# Antibody Fv variants against a Halorubrum MarR family transcriptional regulator

Target, a MarR family transcriptional regulator from Halorubrum (possibly a single domain): MTQPFSLDEVVDIVATHEPVTAEDVDEHINLNEIELQQVENLLTIAEERGRVLKVNGKFWVMRIGKYADDIQ

Starting Fv, numbered sequentially along each chain: VH: QVQLQQSDAELVKPGASVKISCKASGYVDLRTAMHWVKQKPEQGLEWIGYIVPFFGTIKYNEKFKGKATLTADKSSSTAYMQLNSLTSEDSAVYFCKMGGRGYWGQGTTLTVSS VL: DIVMTQSQKFMSTSLGNRVSVTCKASQNIEDDLAWFQQKPGQSPKTLIYSASKRVSGVPDRFTGSGSGTDFTLTINNVQSEDLAEYFCQQENTQYWTFGGGTKLEIK

Predicted structure:
């Protein structure tokens, strides 16, 4: 059974390669089974939840949780 | 390791404006949001908004649009919140809070009195 | 708005006991919940993020659990310094909301 491509997976790709466009994210997805529109929808949700920031057409990860700097 | 130092308590008259500062010391990623929170003893906590200094991105709680203005100085790692047209309803303790792991400033008490 | 409800305003316990502070979200917030402690006259201190992850330096007697809408902060082996108010906070959206707080008294 193929698992749906998740919000967390999209956010991880952004975190690894930021800054990225939706096309860049789609390109990084393994197997390329996800339509660009689905990637765009997930990025919109991620932005609404404060998981990514969209700045000048590109996405950056929001520095929260595991993406926060571990400043000692 | 990261410490948020806020400006001193303020006593001001109705109608005035005040600018509260929050200086981060230690290693700080400017892509981290700095949030502002209002606390009144019997009314709990309210989120005011955030600024991400690296991008200049700002979000406000709708209730505080026009009341609060958020700015930042990247070179000094300092965030600012200006509160305008002060009334007694603005008397509270105001905190900055760094996103991510949630470091808090010590709070700035604002007293608006006639 | 996502309403965060802490149904118990006050709790009382004895040293060494276990207490559980609960927090209910008005909608699914996954694990995007933080707990923070505020001692009288002091600034808040974040204890738990992502529902169950302790901030560095927080004693392991503080444990966060839950996901979705029902969350619990458990304090094992309560110490006298745990006298404080405990708040939950959701970070599921950019618009943060907070629980009303639970004051812990230690006999």

All structures and binding effects are predictions from modelled interfaces, not measurements.

1. The first candidate is heavy Y50H+R101Q. In the starting design, heavy Tyr50 (CDR-H2) rests against target Met62, while heavy Arg101 (CDR-H3) contacts target Ala68 and forms a salt bridge with target Asp70. The pair is predicted to be damaging, and the starting design remains the incumbent. The model finds no reliable placement for this candidate. A smaller ring beside the methionine or the loss of positive charge could be responsible.

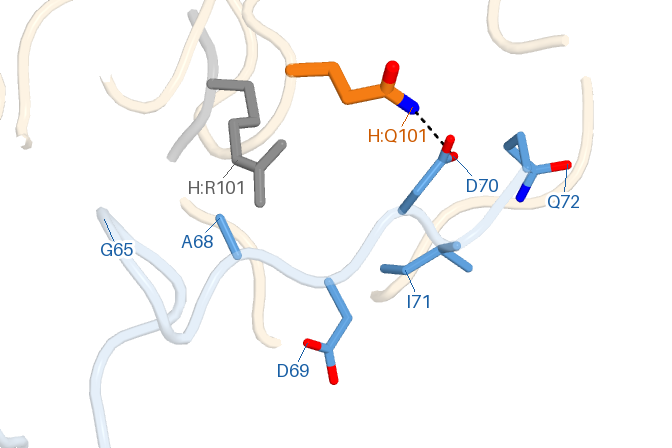
Heavy R101Q near target Ala68, Asp70 and Ile71, with the old side chain in gray, the new one in orange and target residues in blue. In every panel, a dashed line is a polar contact in that particular model; the text goes by what most predictions agree on, which may be fewer bonds.

2. Heavy G100D adds a side chain in CDR-H3, where glycine only grazes the target loop at Arg63, Ile64, Gly65 and Ala68. Computed binding goes up sharply, and this candidate becomes the incumbent. Heavy Asp100 lies against target Ile64 and hydrogen-bonds to the backbone of target Gly65. Anchoring this loop apparently outweighs the loss of the heavy Thr32 contact with target Arg63 and the heavy Arg101 salt bridge with target Asp70.

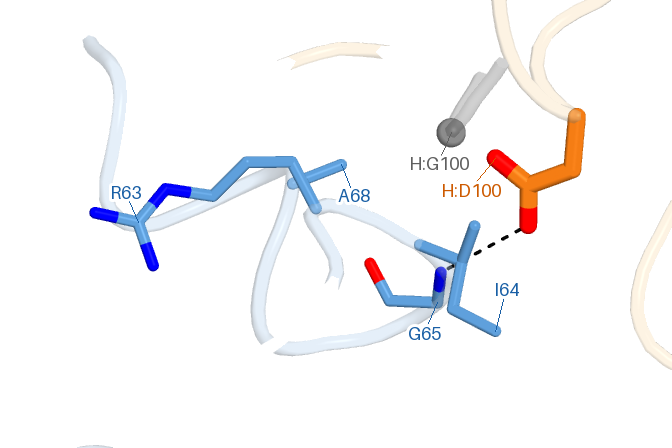
Heavy G100D with target Arg63, Ile64, Gly65 and Ala68.

3. Heavy D100E lengthens by one methylene the acid that contacts target Ile64 and Gly65. The change is predicted to be severely damaging and is discarded. Glutamate makes the same local contacts, but the pose shifts and light Gln94 loses its hydrogen bond to the backbone of target Glu47. The longer side chain probably fits only by displacing the antibody, so matching the charge is not enough.

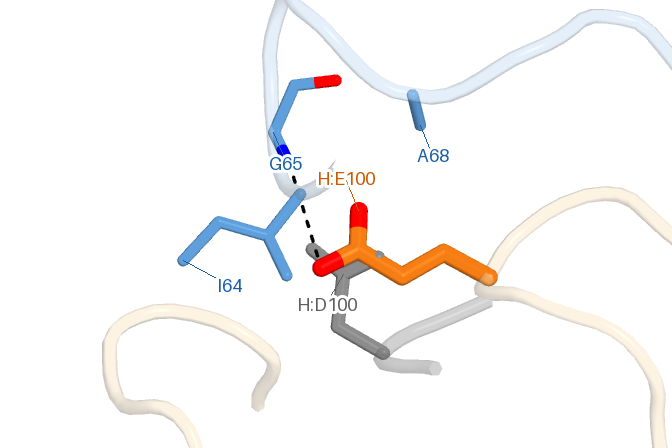
Heavy D100E with target Ile64, Gly65 and Ala68.

4. Light N92P replaces a CDR-L3 asparagine that has only glancing contact with target Arg49. By the model, this candidate is less likely to bind, and the incumbent stays. Proline is just as marginal a partner for that arginine, so the contacts do not explain the decline. It may constrain the light-chain loop unfavorably.

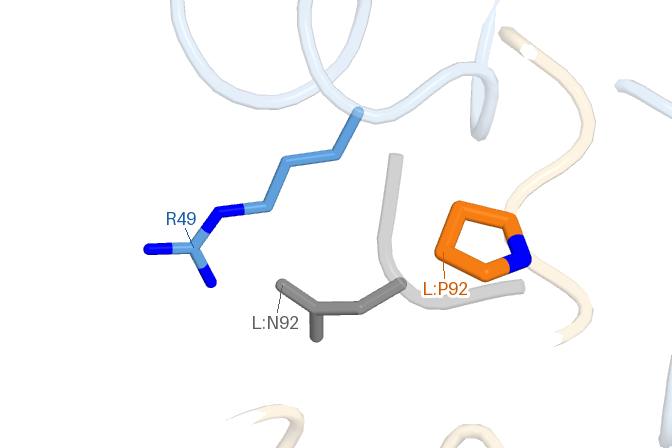
Light N92P beside target Arg49.

5. Heavy A33P is combined with light N92F. Heavy Ala33 (CDR-H1) has no consistent target contact, and light Asn92 only brushes target Arg49. The combination is predicted to be advantageous, and both changes pass into the incumbent. Heavy Pro33 sits against target Met62 and Ile64, while light Phe92 packs against target Arg49 and hydrogen-bonds to it through its own backbone. Heavy Thr57 also gains contact with target Leu53. Proline suits nonpolar neighbors and an aromatic ring suits arginine, so either change could supply the gain.

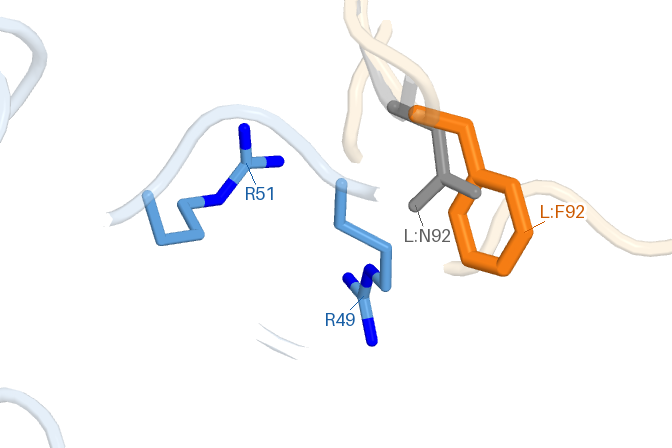
Light N92F with target Arg49 and Arg51.

6. Light F92W enlarges the ring at the position that packs against and hydrogen-bonds to target Arg49. The change is predicted to be tolerated, with no clear benefit, and phenylalanine is retained. Light Trp92 keeps these contacts and extends its backbone hydrogen bonding to target Arg51, but light Glu30 loses its salt bridge with target Arg49. The gain and loss may cancel.

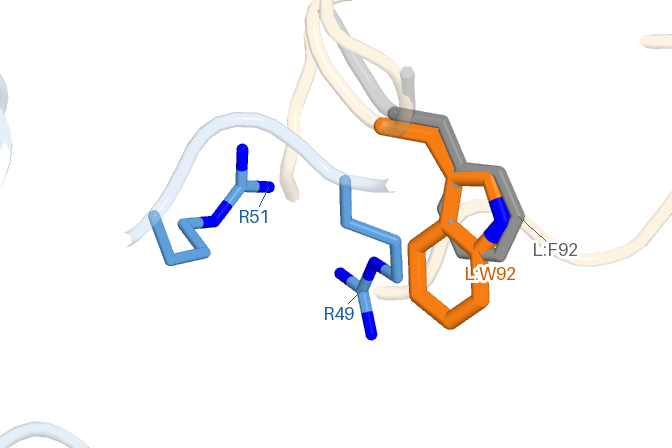
Light F92W with target Arg49 and Arg51.

7. This candidate pairs heavy R101Y with light Q94A. In the incumbent, heavy Arg101 again bridges to target Asp70 and hydrogen-bonds to the backbone of target Gly65 and Ala68; light Gln94 (CDR-L3) hydrogen-bonds to the target Glu47 backbone. Computed binding goes down, and neither change is kept. Heavy Tyr101 merely rests on target Ala68, and light Ala94 hardly reaches the target. The salt bridges from light Asp32 to target Arg49 and Arg51 disappear, as does the heavy Thr57 contact with target Leu53. Removing polar anchors from both chains probably loosens the interface.

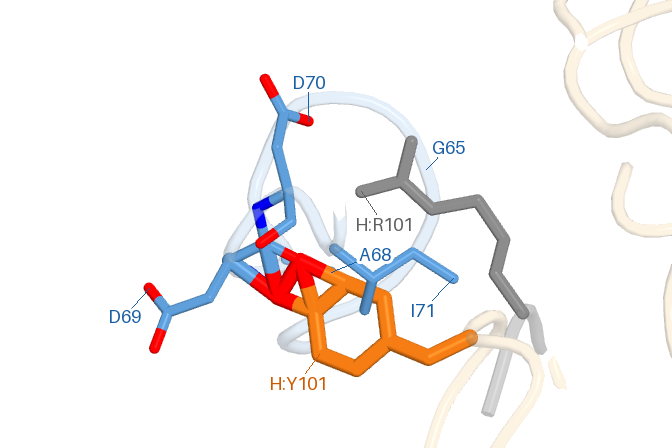
Heavy R101Y with target Gly65, Ala68 and Asp70.

8. Heavy R31D+Y103M alters CDR-H1 and CDR-H3. Heavy Arg31 lies against target Arg63 despite their like charges, and heavy Tyr103 makes no persistent contact. The model rates this candidate less likely to bind, so it is dropped. Heavy Asp31 forms a salt bridge with target Arg63 but also approaches the negative target Asp69. Heavy Asp29 loses its own bridge to that arginine, and light Asp32 loses its bridge to target Arg51. The charge reversal may simply relocate a salt bridge and a repulsion, although heavy Met103, still without stable contact, could contribute indirectly.

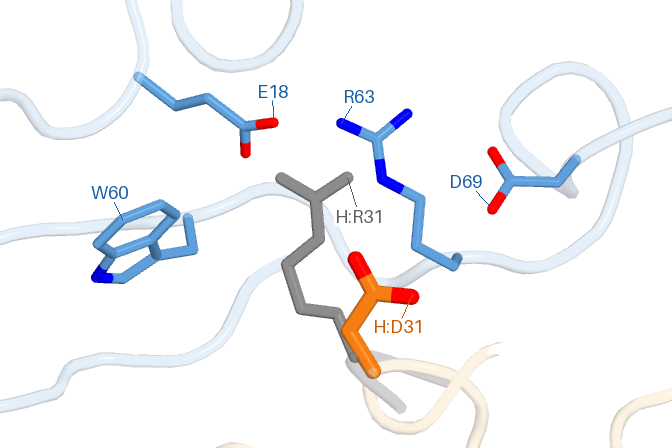
Heavy R31D with target Glu18, Trp60, Arg63 and Asp69.

9. Light S56V changes a CDR-L2 serine that only skims target Gln72, the last residue of the sequence. Computed binding is essentially unchanged, and the incumbent stands. Valine makes no lasting contact, which suggests that this position is too peripheral to benefit from added hydrophobicity.

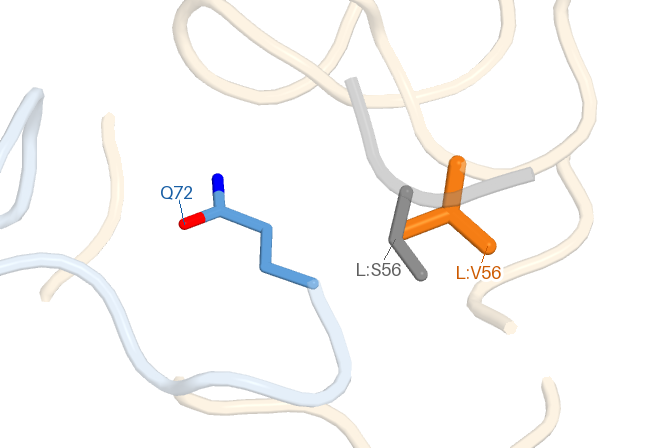
Light S56V near target Gln72.

10. Heavy T57L is joined by light F92M. Heavy Thr57 (CDR-H2) contacts Leu53 on a target strand, and light Phe92 packs against and hydrogen-bonds to target Arg49. Computed binding falls steeply, and both changes are set aside. Heavy Leu57 still meets target Leu53, but light Met92 scarcely contacts target Arg49, and light Asp32 no longer bridges to target Arg49 or Arg51. The losses cluster on the light chain, hinting that flexible methionine cannot replace a flat ring, though a cost from the leucine is not excluded.

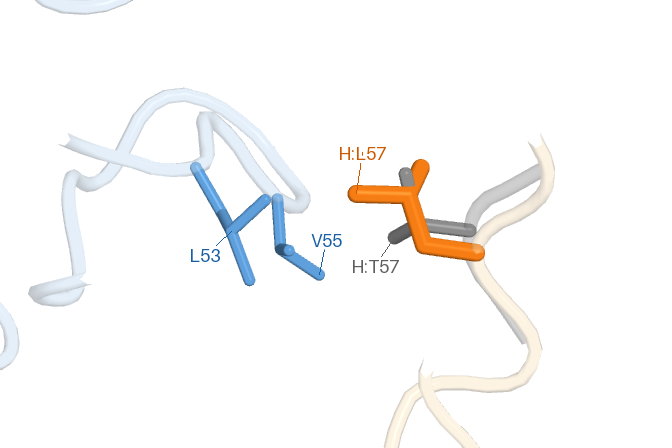
Heavy T57L with target Leu53 and Val55.

11. Light F92Y adds a hydroxyl to the ring that lies on target Arg49. Tyrosine is predicted to be tolerated but no better, so phenylalanine stays. Light Tyr92 preserves the packing and forms backbone hydrogen bonds to target Arg49 and Arg51. Together with the tryptophan result, this suggests that having an aromatic face matters more than which ring supplies it.

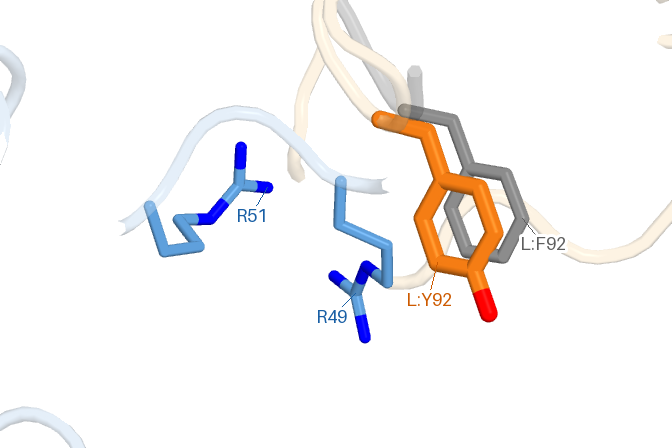
Light F92Y with target Arg49 and Arg51.

12. Heavy D100Y puts an aromatic residue in place of the aspartate that touches target Ile64 and hydrogen-bonds to target Gly65. This is predicted to be damaging, and the incumbent is kept. Heavy Tyr100 lies on target Gly65 and Ala68 without either original interaction, and heavy Thr57 parts from target Leu53. The new packing seems a poor substitute for a short polar anchor.

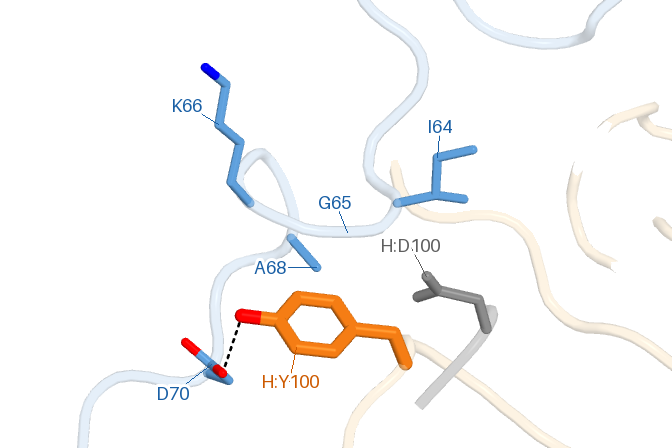
Heavy D100Y with target Ile64, Gly65 and Ala68.

13. Heavy T57L+D100G changes the threonine beside target Leu53 and returns the aspartate at target Ile64 and Gly65 to glycine. Computed binding goes down, and the candidate is not carried forward. Heavy Leu57 and Gly100 make only faint contacts. Heavy Pro33 also loses target Ile64, and light Asp32 loses its salt bridge with target Arg51. The decline fits the earlier predicted benefit of the aspartate, although the leucine may share in it.

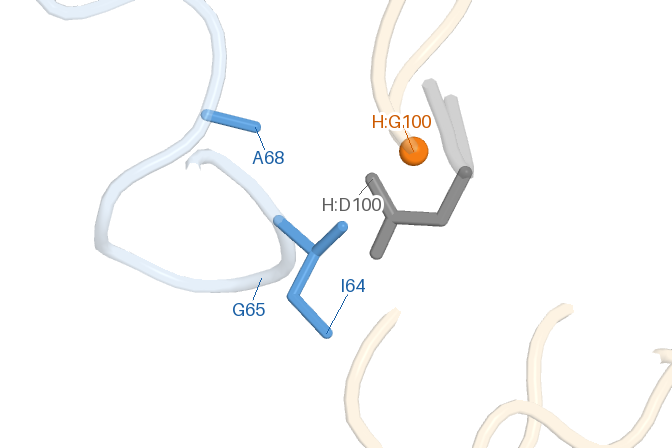
Heavy D100G with target Ile64, Gly65 and Ala68.

14. Heavy Y27F accompanies light F92W. Heavy Tyr27 (CDR-H1) by now only brushes target Asp69, while light Phe92 engages target Arg49. By the model, this candidate is about as likely to bind as the incumbent, which remains in place. Heavy Phe27 has no regular contact. Light Trp92 keeps the packing and backbone hydrogen bond, and the salt bridge from light Glu30 to target Arg49 is again lost. Because tryptophan alone is also neutral, the heavy Tyr27 hydroxyl appears dispensable.

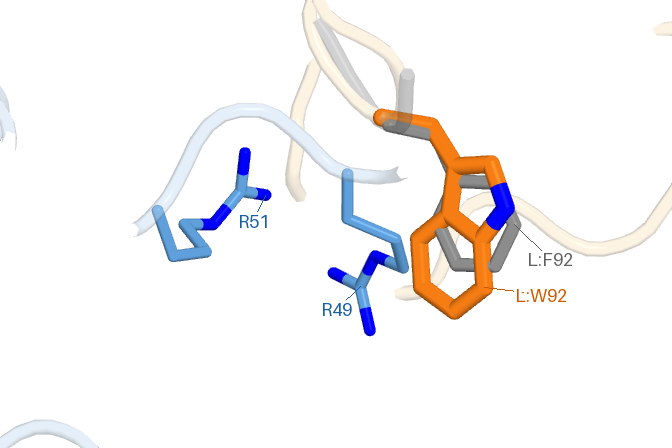
Light F92W, from the candidate that also carries heavy Y27F, with target Arg49 and Arg51.

15. Heavy D100I substitutes a branched, nonpolar side chain for the aspartate adjoining target Ile64 and Gly65. The model predicts weaker binding, and aspartate is retained. Heavy Ile100 holds no stable contact, although heavy Asp29 gains one with target Asp69. Even beside a target isoleucine, hydrophobicity appears insufficient, perhaps because this side chain cannot hydrogen-bond to the loop backbone.

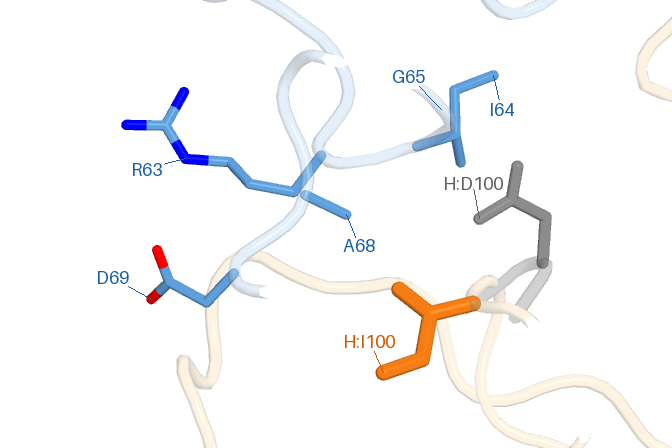
Heavy D100I with target Arg63, Ile64, Gly65 and Ala68.

16. Heavy R31M+D100W replaces the arginine lying against target Arg63 and the aspartate bound to target Ile64 and Gly65. The pair is predicted to be damaging and is not adopted. Heavy Met31 contacts target Trp60 and Arg63 without charge repulsion. Heavy Trp100 covers target Ile64 and Gly65 but lacks the hydrogen bond, while heavy Pro33 loses target Ile64 and light Asp32 loses target Arg51. The other replacements of heavy Asp100 make tryptophan the likelier cause, but the effect of methionine alone is unknown.

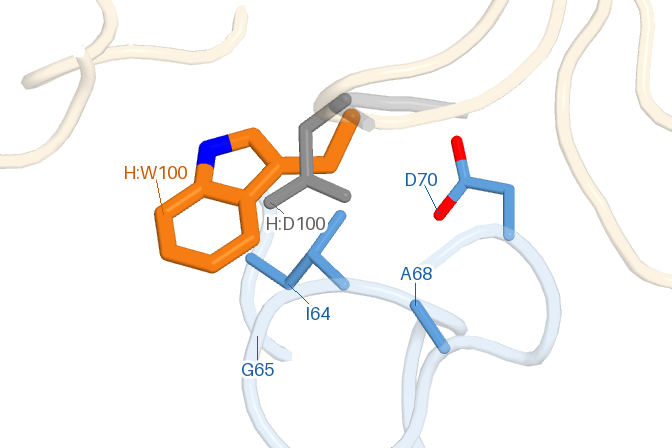
Heavy D100W with target Ile64, Gly65 and Ala68.

17. Heavy R101K is combined with light Q94F. Heavy Arg101 bridges to target Asp70 and hydrogen-bonds to the target Gly65 and Ala68 backbone, and light Gln94 hydrogen-bonds to the target Glu47 backbone. Computed binding goes up, and this candidate takes over as the incumbent. Heavy Lys101 keeps the salt bridge and the Gly65 hydrogen bond while packing against target Gly65 and Ile71. Light Phe94 rests on target Glu48, and their backbones hydrogen-bond. Heavy Val52 loses contact with target Leu53. Added packing with polar anchoring preserved may explain the gain, which cannot be assigned to either change alone.

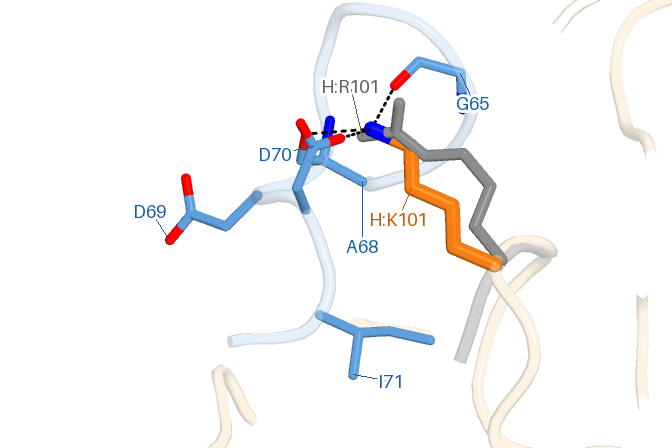
Heavy R101K with target Gly65, Ala68, Asp70 and Ile71.

The best design overall is candidate 17, carrying heavy A33P+G100D+R101K and light N92F+Q94F. Its interface is modelled with confidence, and its predicted binding is far better than that of the starting design.

Final Fv: VH: QVQLQQSDAELVKPGASVKISCKASGYVDLRTPMHWVKQKPEQGLEWIGYIVPFFGTIKYNEKFKGKATLTADKSSSTAYMQLNSLTSEDSAVYFCKMGDKGYWGQGTTLTVSS VL: DIVMTQSQKFMSTSLGNRVSVTCKASQNIEDDLAWFQQKPGQSPKTLIYSASKRVSGVPDRFTGSGSGTDFTLTINNVQSEDLAEYFCQQEFTFYWTFGGGTKLEIK

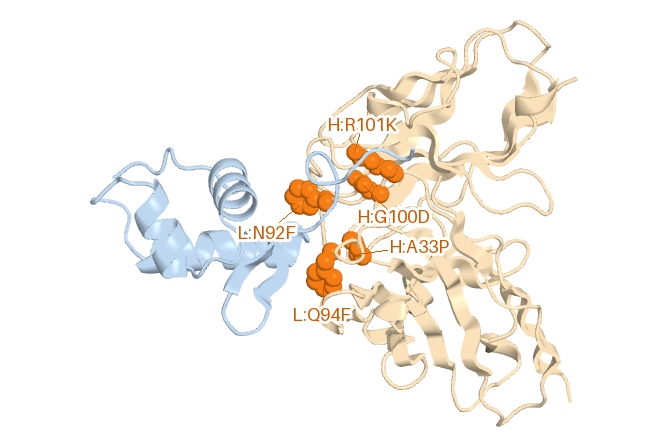
The whole final complex, with the target in pale blue, the binder in pale orange and the side chains that differ from the start as orange spheres.

Along the target loop from Met62 to Ile71, the predictions most clearly favor aspartate at heavy position 100, short enough to sit against target Ile64 while hydrogen-bonding to the Gly65 backbone. They are also consistent with a positive residue at heavy 101 facing target Asp70, and with proline at heavy 33 against target Met62 and Ile64, though neither position is changed in isolation. In the final model, heavy Asp29 pairs with target Arg63, heavy Tyr50 and Tyr103 contact target Met62 and Ile71 respectively, and heavy Phe55 covers the hydrophobic strand residues Leu53, Val55 and Trp60.

Around target Glu48, Arg49 and Arg51, the predictions favor aromatic and acidic residues on the light chain. Phenylalanine, tyrosine and tryptophan serve about equally at light 92, and phenylalanine at light 94 belongs to a favorable pair of changes. Light Glu30 and Asp32 complement the target arginines, and the Asp32 salt bridges are lost in several poorer candidates.

The predictions disfavor glycine, glutamate and bulky hydrophobic residues at heavy 100, and proline at light 92. On the weaker evidence of paired changes, they also argue against methionine at light 92, leucine at heavy 57, aspartate at heavy 31 and removal of the positive charge at heavy 101.